Engineer: The target is an acyl carrier protein from Actinomycetes: MSADRPDSGVDLIADILADLLDLESEQVTADTPLTAIDGWDSVNALRVLVYLERSSGASVDYERFTAATTVADLAALVAPVPANEGPVR

The starting antibody Fv, numbered sequentially along each chain, is: VH: QVQLVQSGAEVKKPGASVKVSCKASGYNFTRYLINWVRQATGQGLEWMGWILPINGYTGYAQKFQGRVTMTRNTSISTAYMELSSLRSEDTAVYYCAREELLTPDPYFQYWGQGTTVTVSS VL: QSVLTQPPSVSAAPGQKVTISCSGSSSNIGSSGVSWYQQLPGTAPKLLIYDNNKRPSGIPDRFSGSKSGTSATLGITGLQTGDEADYYCGTGDKSEPKSTVFGGGTKLTVL

Modelled complex:
Amino acid sequence: MSADRPDSGVDLIADILADLLDLESEQVTADTPLTAIDGWDSVNALRVLVYLERSSGASVDYERFTAATTVADLAALVAPVPANEGPVR
Amino acid sequence: QVQLVQSGAEVKKPGASVKVSCKASGYNFTRYLINWVRQATGQGLEWMGWILPINGYTGYAQKFQGRVTMTRNTSISTAYMELSSLRSEDTAVYYCAREELLTPDPYFQYWGQGTTVTVSS
Amino acid sequence: QSVLTQPPSVSAAPGQKVTISCSGSSSNIGSSGVSWYQQLPGTAPKLLIYDNNKRPSGIPDRFSGSKSGTSATLGITGLQTGDEADYYCGTGDKSEPKSTVFGGGTKLTVL
Repeated sequence: MSADRPDSGVDLIADILADLLDLESEQVTADTPLTAIDGWDSVNALRVLVYLERSSGASVDYERFTAATTVADLAALVAPVPANEGPVR
Repeated sequence: QVQLVQSGAEVKKPGASVKVSCKASGYNFTRYLINWVRQATGQGLEWMGWILPINGYTGYAQKFQGRVTMTRNTSISTAYMELSSLRSEDTAVYYCAREELLTPDPYFQYWGQGTTVTVSS
Repeated sequence: QSVLTQPPSVSAAPGQKVTISCSGSSSNIGSSGVSWYQQLPGTAPKLLIYDNNKRPSGIPDRFSGSKSGTSATLGITGLQTGDEADYYCGTGDKSEPKSTVFGGGTKLTVL
């Protein structure tokens, strides 16, 4: 049994973070705390929120967004959209 | 349909304060930053700072730190900029502008009409 | 306290092409996307170009932008008398995160 299978929601979040915060998407895992990400602050968090809303075509609940503490928590907000169709520049 | 409408012109004496308002319409006010930019007569654009309306956080240009306060009232989609201890050099047109967030770098597509503040003794 | 340098003025005849330069540093133009604004007398600035070379809806393609290293350029072809305005470049500055800096402005005269 492989515990290392990719999570498509986590991969989407990693791509968004790479695009907005100049990170390598491979640096990010589901368990990564958001506060451990270089450049994570209130302004860049809003950028991520807006990016998620535009990519999914749906409003994201701000209270659920602010309650997120890990990358996996953010991935849970975008579950309806396949990761391969996520944000594209 | 996005619109930023600012309060009217102000005339102030040195040492006073001024508070300019910027009422937003046509979009979700909590999903964008509001920046403030001023322009003295015959001069260039000078960035003053931003406010994040959803939580009220701010970032001020160092030149204005200690004299500027940016606030908002989300229930009426209005941002405010207050500048205290006014000097004649603060005579300018003050603009609010909405910061677009889908790129990592700042740019401003929507601007208020400007508010003229004249500081004279 | 980054300063973006623009020529104070440029001029050209109707129908001609003009370019306006914007020089900065590695902390601003070298690391951040450049925007360009047109300001007609007595009006608020109007966005012409963002992210170095992208035009918002409604801006004709005779306005173009480019960036190389720490310098950016606004190009205007087919000049019209209505293009007579002040032009500003703007960008972020990594030395003061979340900040914006502007160029000093360039006055375009259409002769």

Analyst: All the structures and binding changes here are computational predictions, not experimental observations.

Engineer: Using H: and L: for the antibody's heavy and light chains, and no prefix for the target, what does H:L102F do?

Analyst: It is predicted to diminish binding. The leucine, in CDR-H3, rests against V50 and R54 on a target helix. The phenylalanine variant has no reliable pose, so its contacts cannot tell us why.

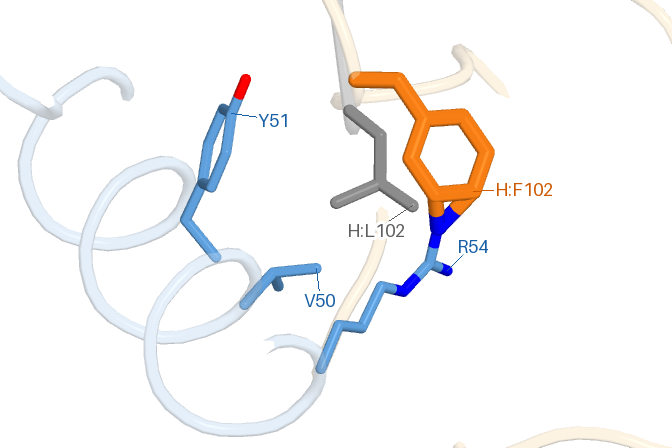
H:L102F near V50, Y51 and R54, with the old side chain gray, the new one orange and target residues blue. Dashes in these pictures mark polar contacts in a single prediction; the text follows the consensus of the predictions, so the two can differ.

Engineer: And lysine at that position, H:L102K?

Analyst: That too is predicted to diminish binding. A positive charge beside R54 could be unfavorable, but this pose is also uncertain, so that is only a guess.

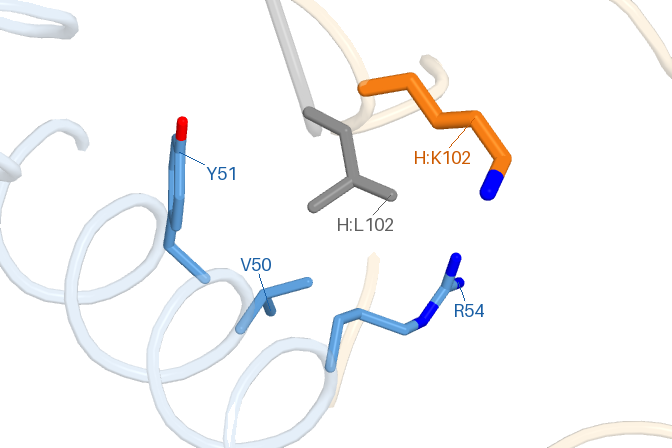
H:L102K laid onto the earlier design's pose, with V50, Y51 and R54.

Engineer: What about H:Y57D in CDR-H2?

Analyst: It is predicted to boost binding greatly. Tyrosine simply lies against S42, whereas aspartate forms a hydrogen bond with it. A small polar serine probably suits a compact hydrogen-bond acceptor better than an aromatic ring. This variant becomes the current lead.

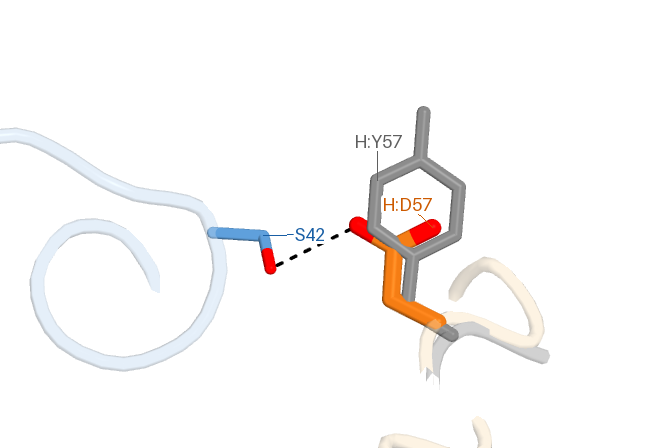
H:Y57D beside the target's S42.

Engineer: How do H:R31M and H:E99Q fare together on that lead?

Analyst: The pair is predicted to diminish binding. In CDR-H1, H:R31 forms a salt bridge with E53, hydrogen-bonds to the V60 backbone and touches L49 and V50. Methionine trades all that for contact with L46. In CDR-H3, glutamine loses the salt bridge from H:E99 to R47, and H:P104 leaves L20. Lost charge pairing is a plausible cause, but the mutations' effects cannot be separated.

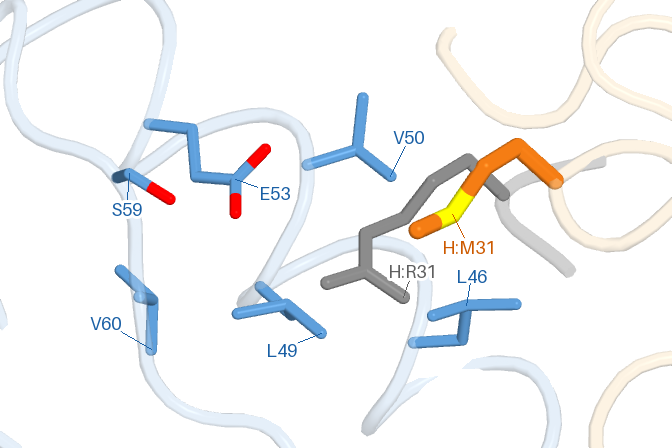
H:R31M with L46, L49, V50, E53 and V60.

Engineer: What happens with H:L52R?

Analyst: Predicted binding diminishes sharply. This CDR-H2 leucine sits against S42 and L46. The arginine variant cannot be placed with confidence, though I would infer that a long, charged side chain is a poor partner for the nonpolar L46.

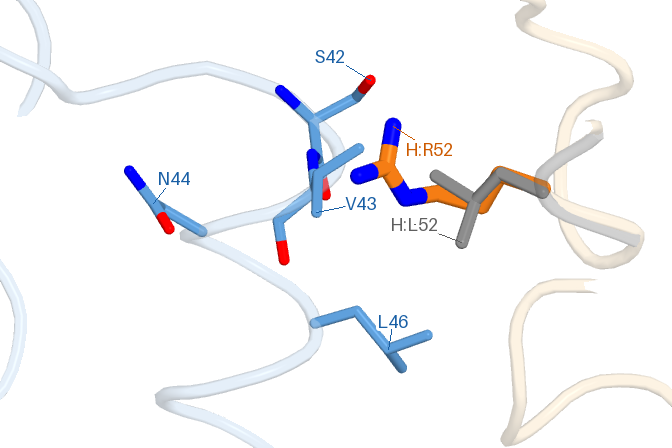
H:L52R superimposed on the earlier design's pose, with S42, V43, N44 and L46.

Engineer: Suppose H:E99R is combined with H:L102Y?

Analyst: The combination is predicted to diminish binding. Arginine gives up the salt bridge to R47 and finds no stable partner, while tyrosine keeps leucine's contact with R54 and adds Y51. Nearby, H:E100 gains a salt bridge to R54, the backbone hydrogen bond to R47 shifts from H:T103 to H:L101, and H:P104 loses L20. The charge reversal may be costly, and so may the ring, given the result for H:L102F.

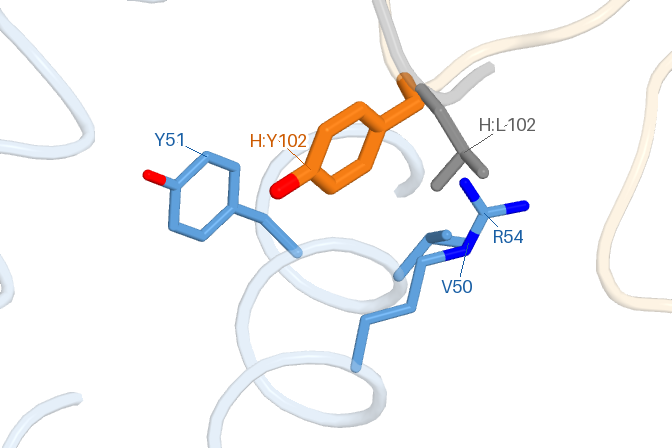
H:L102Y alongside V50, Y51 and R54.

Engineer: What does the neighboring mutation H:L101W do?

Analyst: It is predicted to diminish binding. Leucine contacts L46 and R47, and tryptophan reaches V43 and V50 as well. However, H:L102 comes away from R54, and the backbone hydrogen bond to R47 passes from H:T103 to H:P104. The large ring seems to gain its extra contact at the expense of the surrounding loop's fit.

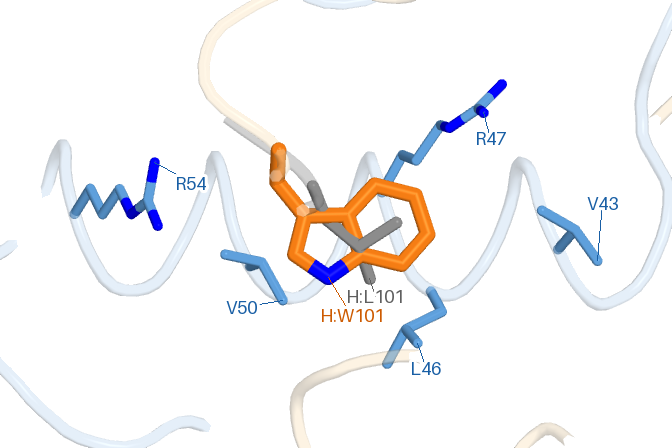
H:L101W among V43, L46, R47, V50 and R54.

Engineer: Back in CDR-H2, how does H:L52G compare with the current lead?

Analyst: Glycine is predicted to diminish binding. With no side chain, it loses leucine's contacts with S42 and L46. H:P53 now touches L46, while H:P104 parts from L20. Taken with the arginine result, this suggests that the site needs filling with a nonpolar side chain.

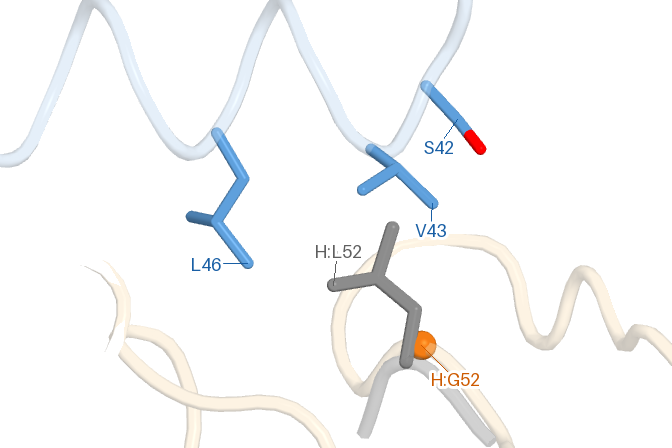
H:L52G with S42, V43 and L46.

Engineer: And H:P104R with H:Q109D, both in CDR-H3?

Analyst: Together they are predicted to boost binding. Proline touches only L20. Arginine keeps that contact, hydrogen-bonds to the D19 backbone and forms a salt bridge with D22 in a target loop. H:E100 also gains a salt bridge to R54. Position H:109 has no lasting target contact before or after, so arginine's reach toward the acidic patch is the more visible explanation, although neither mutation is tested alone. Both join H:Y57D in the current lead.

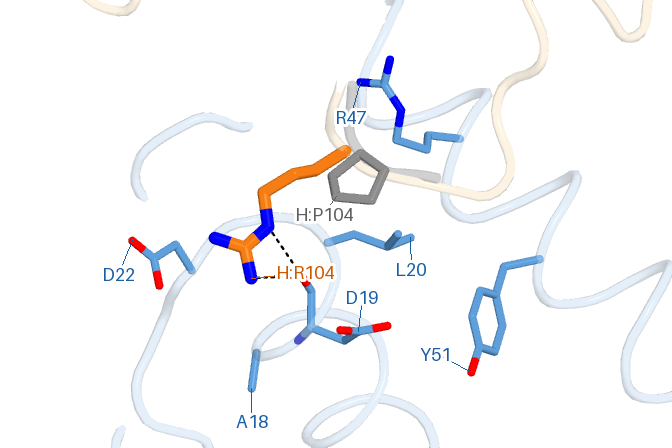
H:P104R with nearby target residues, including D19, L20 and D22.

Engineer: What comes of H:T30L in CDR-H1?

Analyst: Predicted binding is essentially unchanged. Threonine and leucine both merely graze L46, so the position is probably too peripheral for the added hydrophobic surface to matter. The current lead keeps threonine.

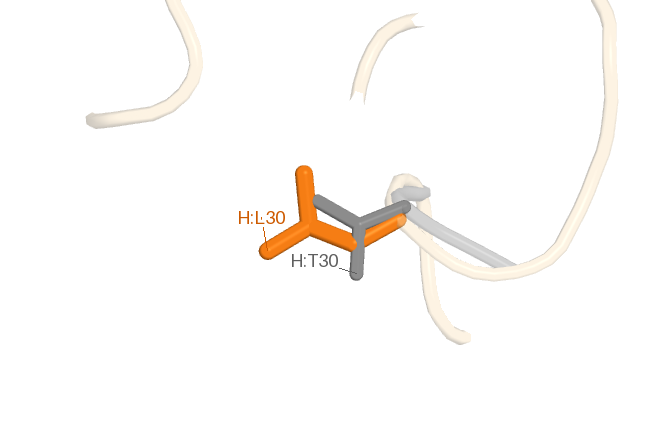
H:T30L, with no target residue close enough to be drawn.

Engineer: How about H:L33F plus H:L102I?

Analyst: This variant is predicted to diminish binding. Both positions keep their partners: V43 for H:33 in CDR-H1, and V50, Y51 and R54 for H:102. Elsewhere, H:L101 gains V50, but H:L52 leaves S42, H:R31 fits less closely against E53, and H:E99 loses its salt bridge to R47. The new shapes may displace their neighbors, though I cannot assign that to either mutation.

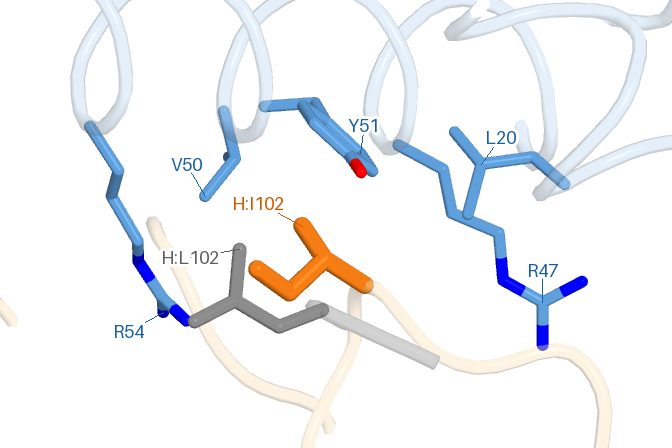
H:L102I with L20, R47, V50, Y51 and R54.

Engineer: What is the result for H:R31E with H:R104Q?

Analyst: They are predicted to diminish binding severely. Glutamate still touches V50 and even pairs with R54, but it puts a negative charge near E53, arginine's former salt-bridge partner. Glutamine loses the hold on D19, L20 and D22, only brushing D22 and R47. H:L33 also loses V43, and H:L52 loses S42. Removing positive charge opposite both acidic sites likely explains the drop, in unknown proportions.

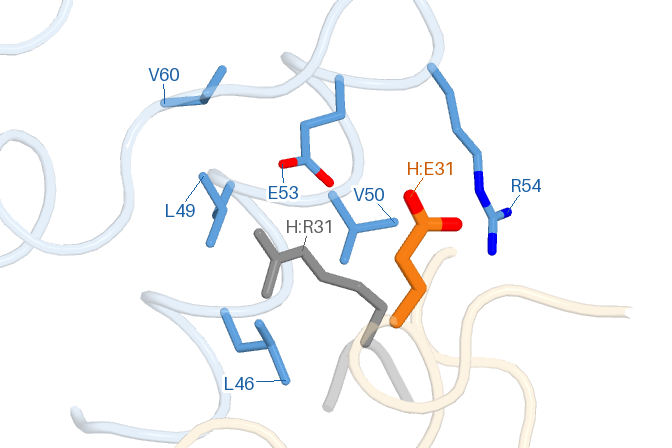
H:R31E with surrounding target residues, including V50, E53 and R54.

Engineer: On the light chain, what does L:K98H do?

Analyst: It is predicted to boost binding. The CDR-L3 lysine forms a salt bridge with D41 and touches V43. Histidine hydrogen-bonds to D41 and lies against both residues, while H:L102 loses contact with Y51. A compact polar ring may fit this spot well enough to outweigh a flexible lysine's salt bridge. The current lead now carries this mutation too.

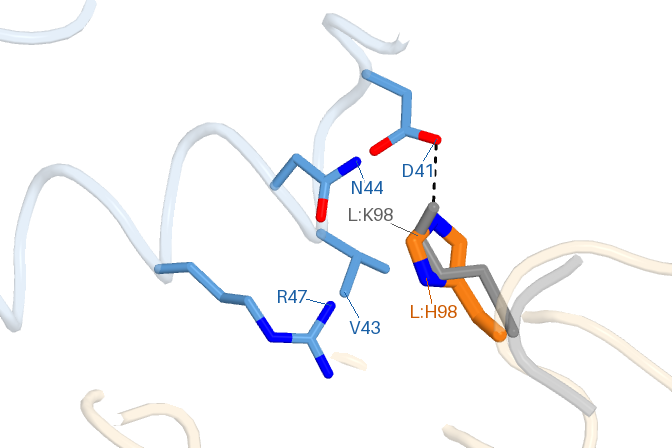
L:K98H beside D41, V43, N44 and R47.

Engineer: From there, what about H:R31I with L:H98V?

Analyst: That pair is predicted to diminish binding greatly. It removes the side chains that form the salt bridge to E53 and the hydrogen bond to D41. No trustworthy pose emerges, so the new contacts are unknown, but neither hydrocarbon side chain could supply those polar interactions.

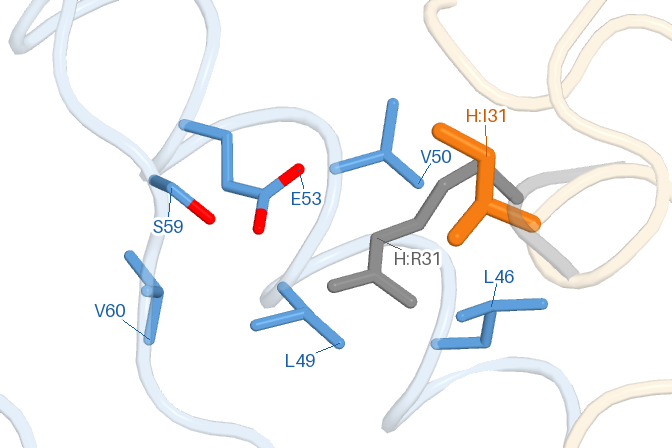
H:R31I with L46, L49, V50, E53, S59 and V60.

Engineer: What if the CDR-H3 glutamates are shortened, with H:E99D and H:E100D?

Analyst: Binding is predicted to stay about level. The salt bridges from H:E99 to R47 and from H:E100 to R54 both disappear, leaving the aspartates in only faint contact with R47 and V50, respectively. The contacts don't explain this tolerance, although negative charge near the arginines may be enough without direct pairing. The current lead retains its glutamates.

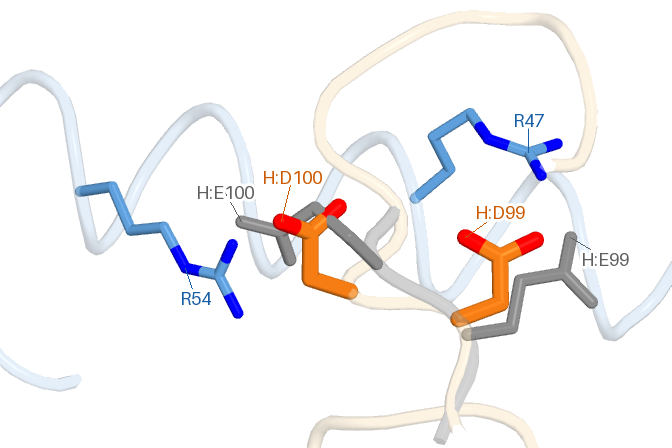
H:E99D and H:E100D with R47 and R54.

Engineer: How does L:H98F fare?

Analyst: Phenylalanine is predicted to diminish binding steeply. It lies against D41, V43 and N44 but cannot make histidine's hydrogen bond to D41. H:E99 loses its salt bridge and H:R104 leaves L20, although H:L101 gains a backbone hydrogen bond to R47 and H:L102 regains Y51. Covering the charged D41 without offering it a polar partner is probably costly.

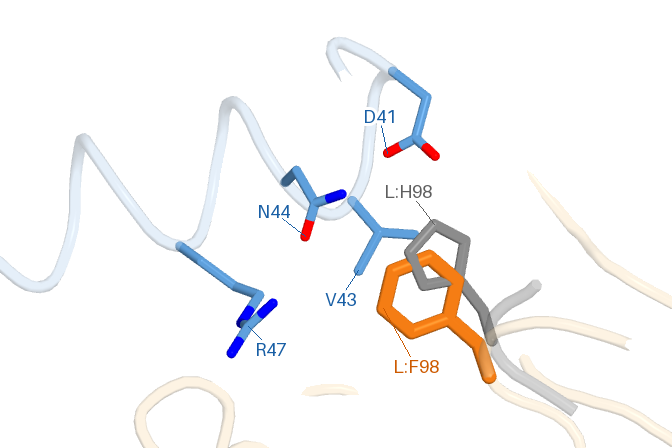
L:H98F near D41, V43, N44 and R47.

Engineer: And L:H98Y?

Analyst: It is predicted to diminish binding, though less than phenylalanine does. Tyrosine keeps contact with D41 and V43 and hydrogen-bonds to D41 and N44. Among other shifts, H:L52 replaces H:L33 against V43, H:E99 loses its salt bridge, and H:R104 sits less snugly on D22. The hydroxyl may meet D41's need for a partner, while the larger ring disturbs the heavy chain's fit. Histidine stays.

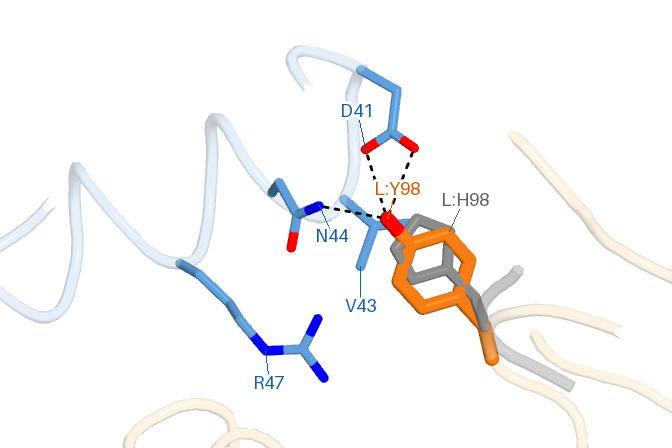
L:H98Y with D41, V43, N44 and R47.

Engineer: What do H:I54L and H:L101R do together?

Analyst: They are predicted to diminish binding. In CDR-H2, isoleucine touches L46 and Y62, whereas leucine keeps only Y62. Arginine at H:101 also loses L46 and stays against R47, bringing like charges together. H:R104 loosens against D22 as well. Both the uncovering of L46 and the repulsion could contribute, and neither mutation is kept.

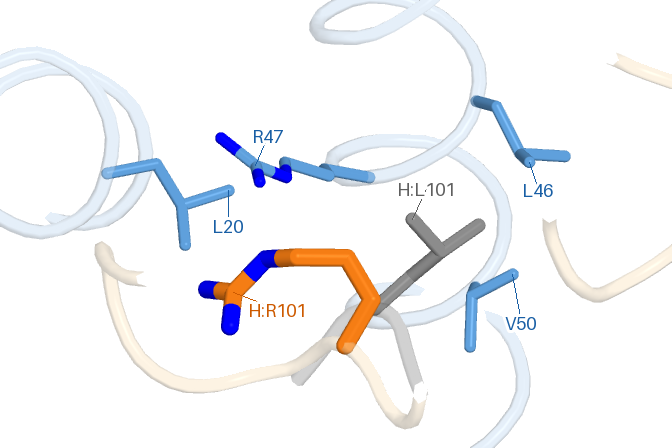
H:L101R with L20, L46, R47 and V50.

Engineer: Which design is best overall?

Analyst: The one carrying H:Y57D, H:P104R, H:Q109D and L:K98H. These mutations are predicted to boost binding greatly over the start, and the interface is modelled with confidence. Its sequence is: VH: QVQLVQSGAEVKKPGASVKVSCKASGYNFTRYLINWVRQATGQGLEWMGWILPINGDTGYAQKFQGRVTMTRNTSISTAYMELSSLRSEDTAVYYCAREELLTRDPYFDYWGQGTTVTVSS VL: QSVLTQPPSVSAAPGQKVTISCSGSSSNIGSSGVSWYQQLPGTAPKLLIYDNNKRPSGIPDRFSGSKSGTSATLGITGLQTGDEADYYCGTGDKSEPHSTVFGGGTKLTVL

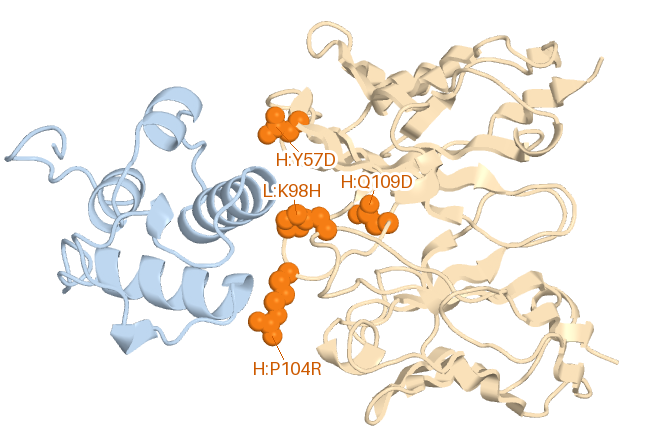
The whole final complex, with the target pale blue, the binder pale orange and side chains that differ from the start as orange spheres.

Engineer: So what does this target want from a binder?

Analyst: The predictions favor a nonpolar center with well-matched polar residues around it. H:L33 and H:W50 cover V43, while H:L52, H:I54, H:L101 and H:L102 supply medium-sized aliphatic side chains around L46 and V50. The clearest single-mutation gains come from compact hydrogen-bonding residues: aspartate at H:57 for S42, and histidine at L:98 for D41.

The predictions also favor arginines at H:31 and H:104, facing E53 and D22, and acidic residues at H:99 and H:100, near R47 and R54, where either length appears acceptable. These charge preferences are less certain because they rest on paired mutations.

They disfavor aromatic or positive side chains at H:101 and H:102, arginine or glycine at H:52, and a nonpolar or larger ring at L:98. Touching more of the target does not by itself improve predicted binding, especially when neighboring residues lose their fit.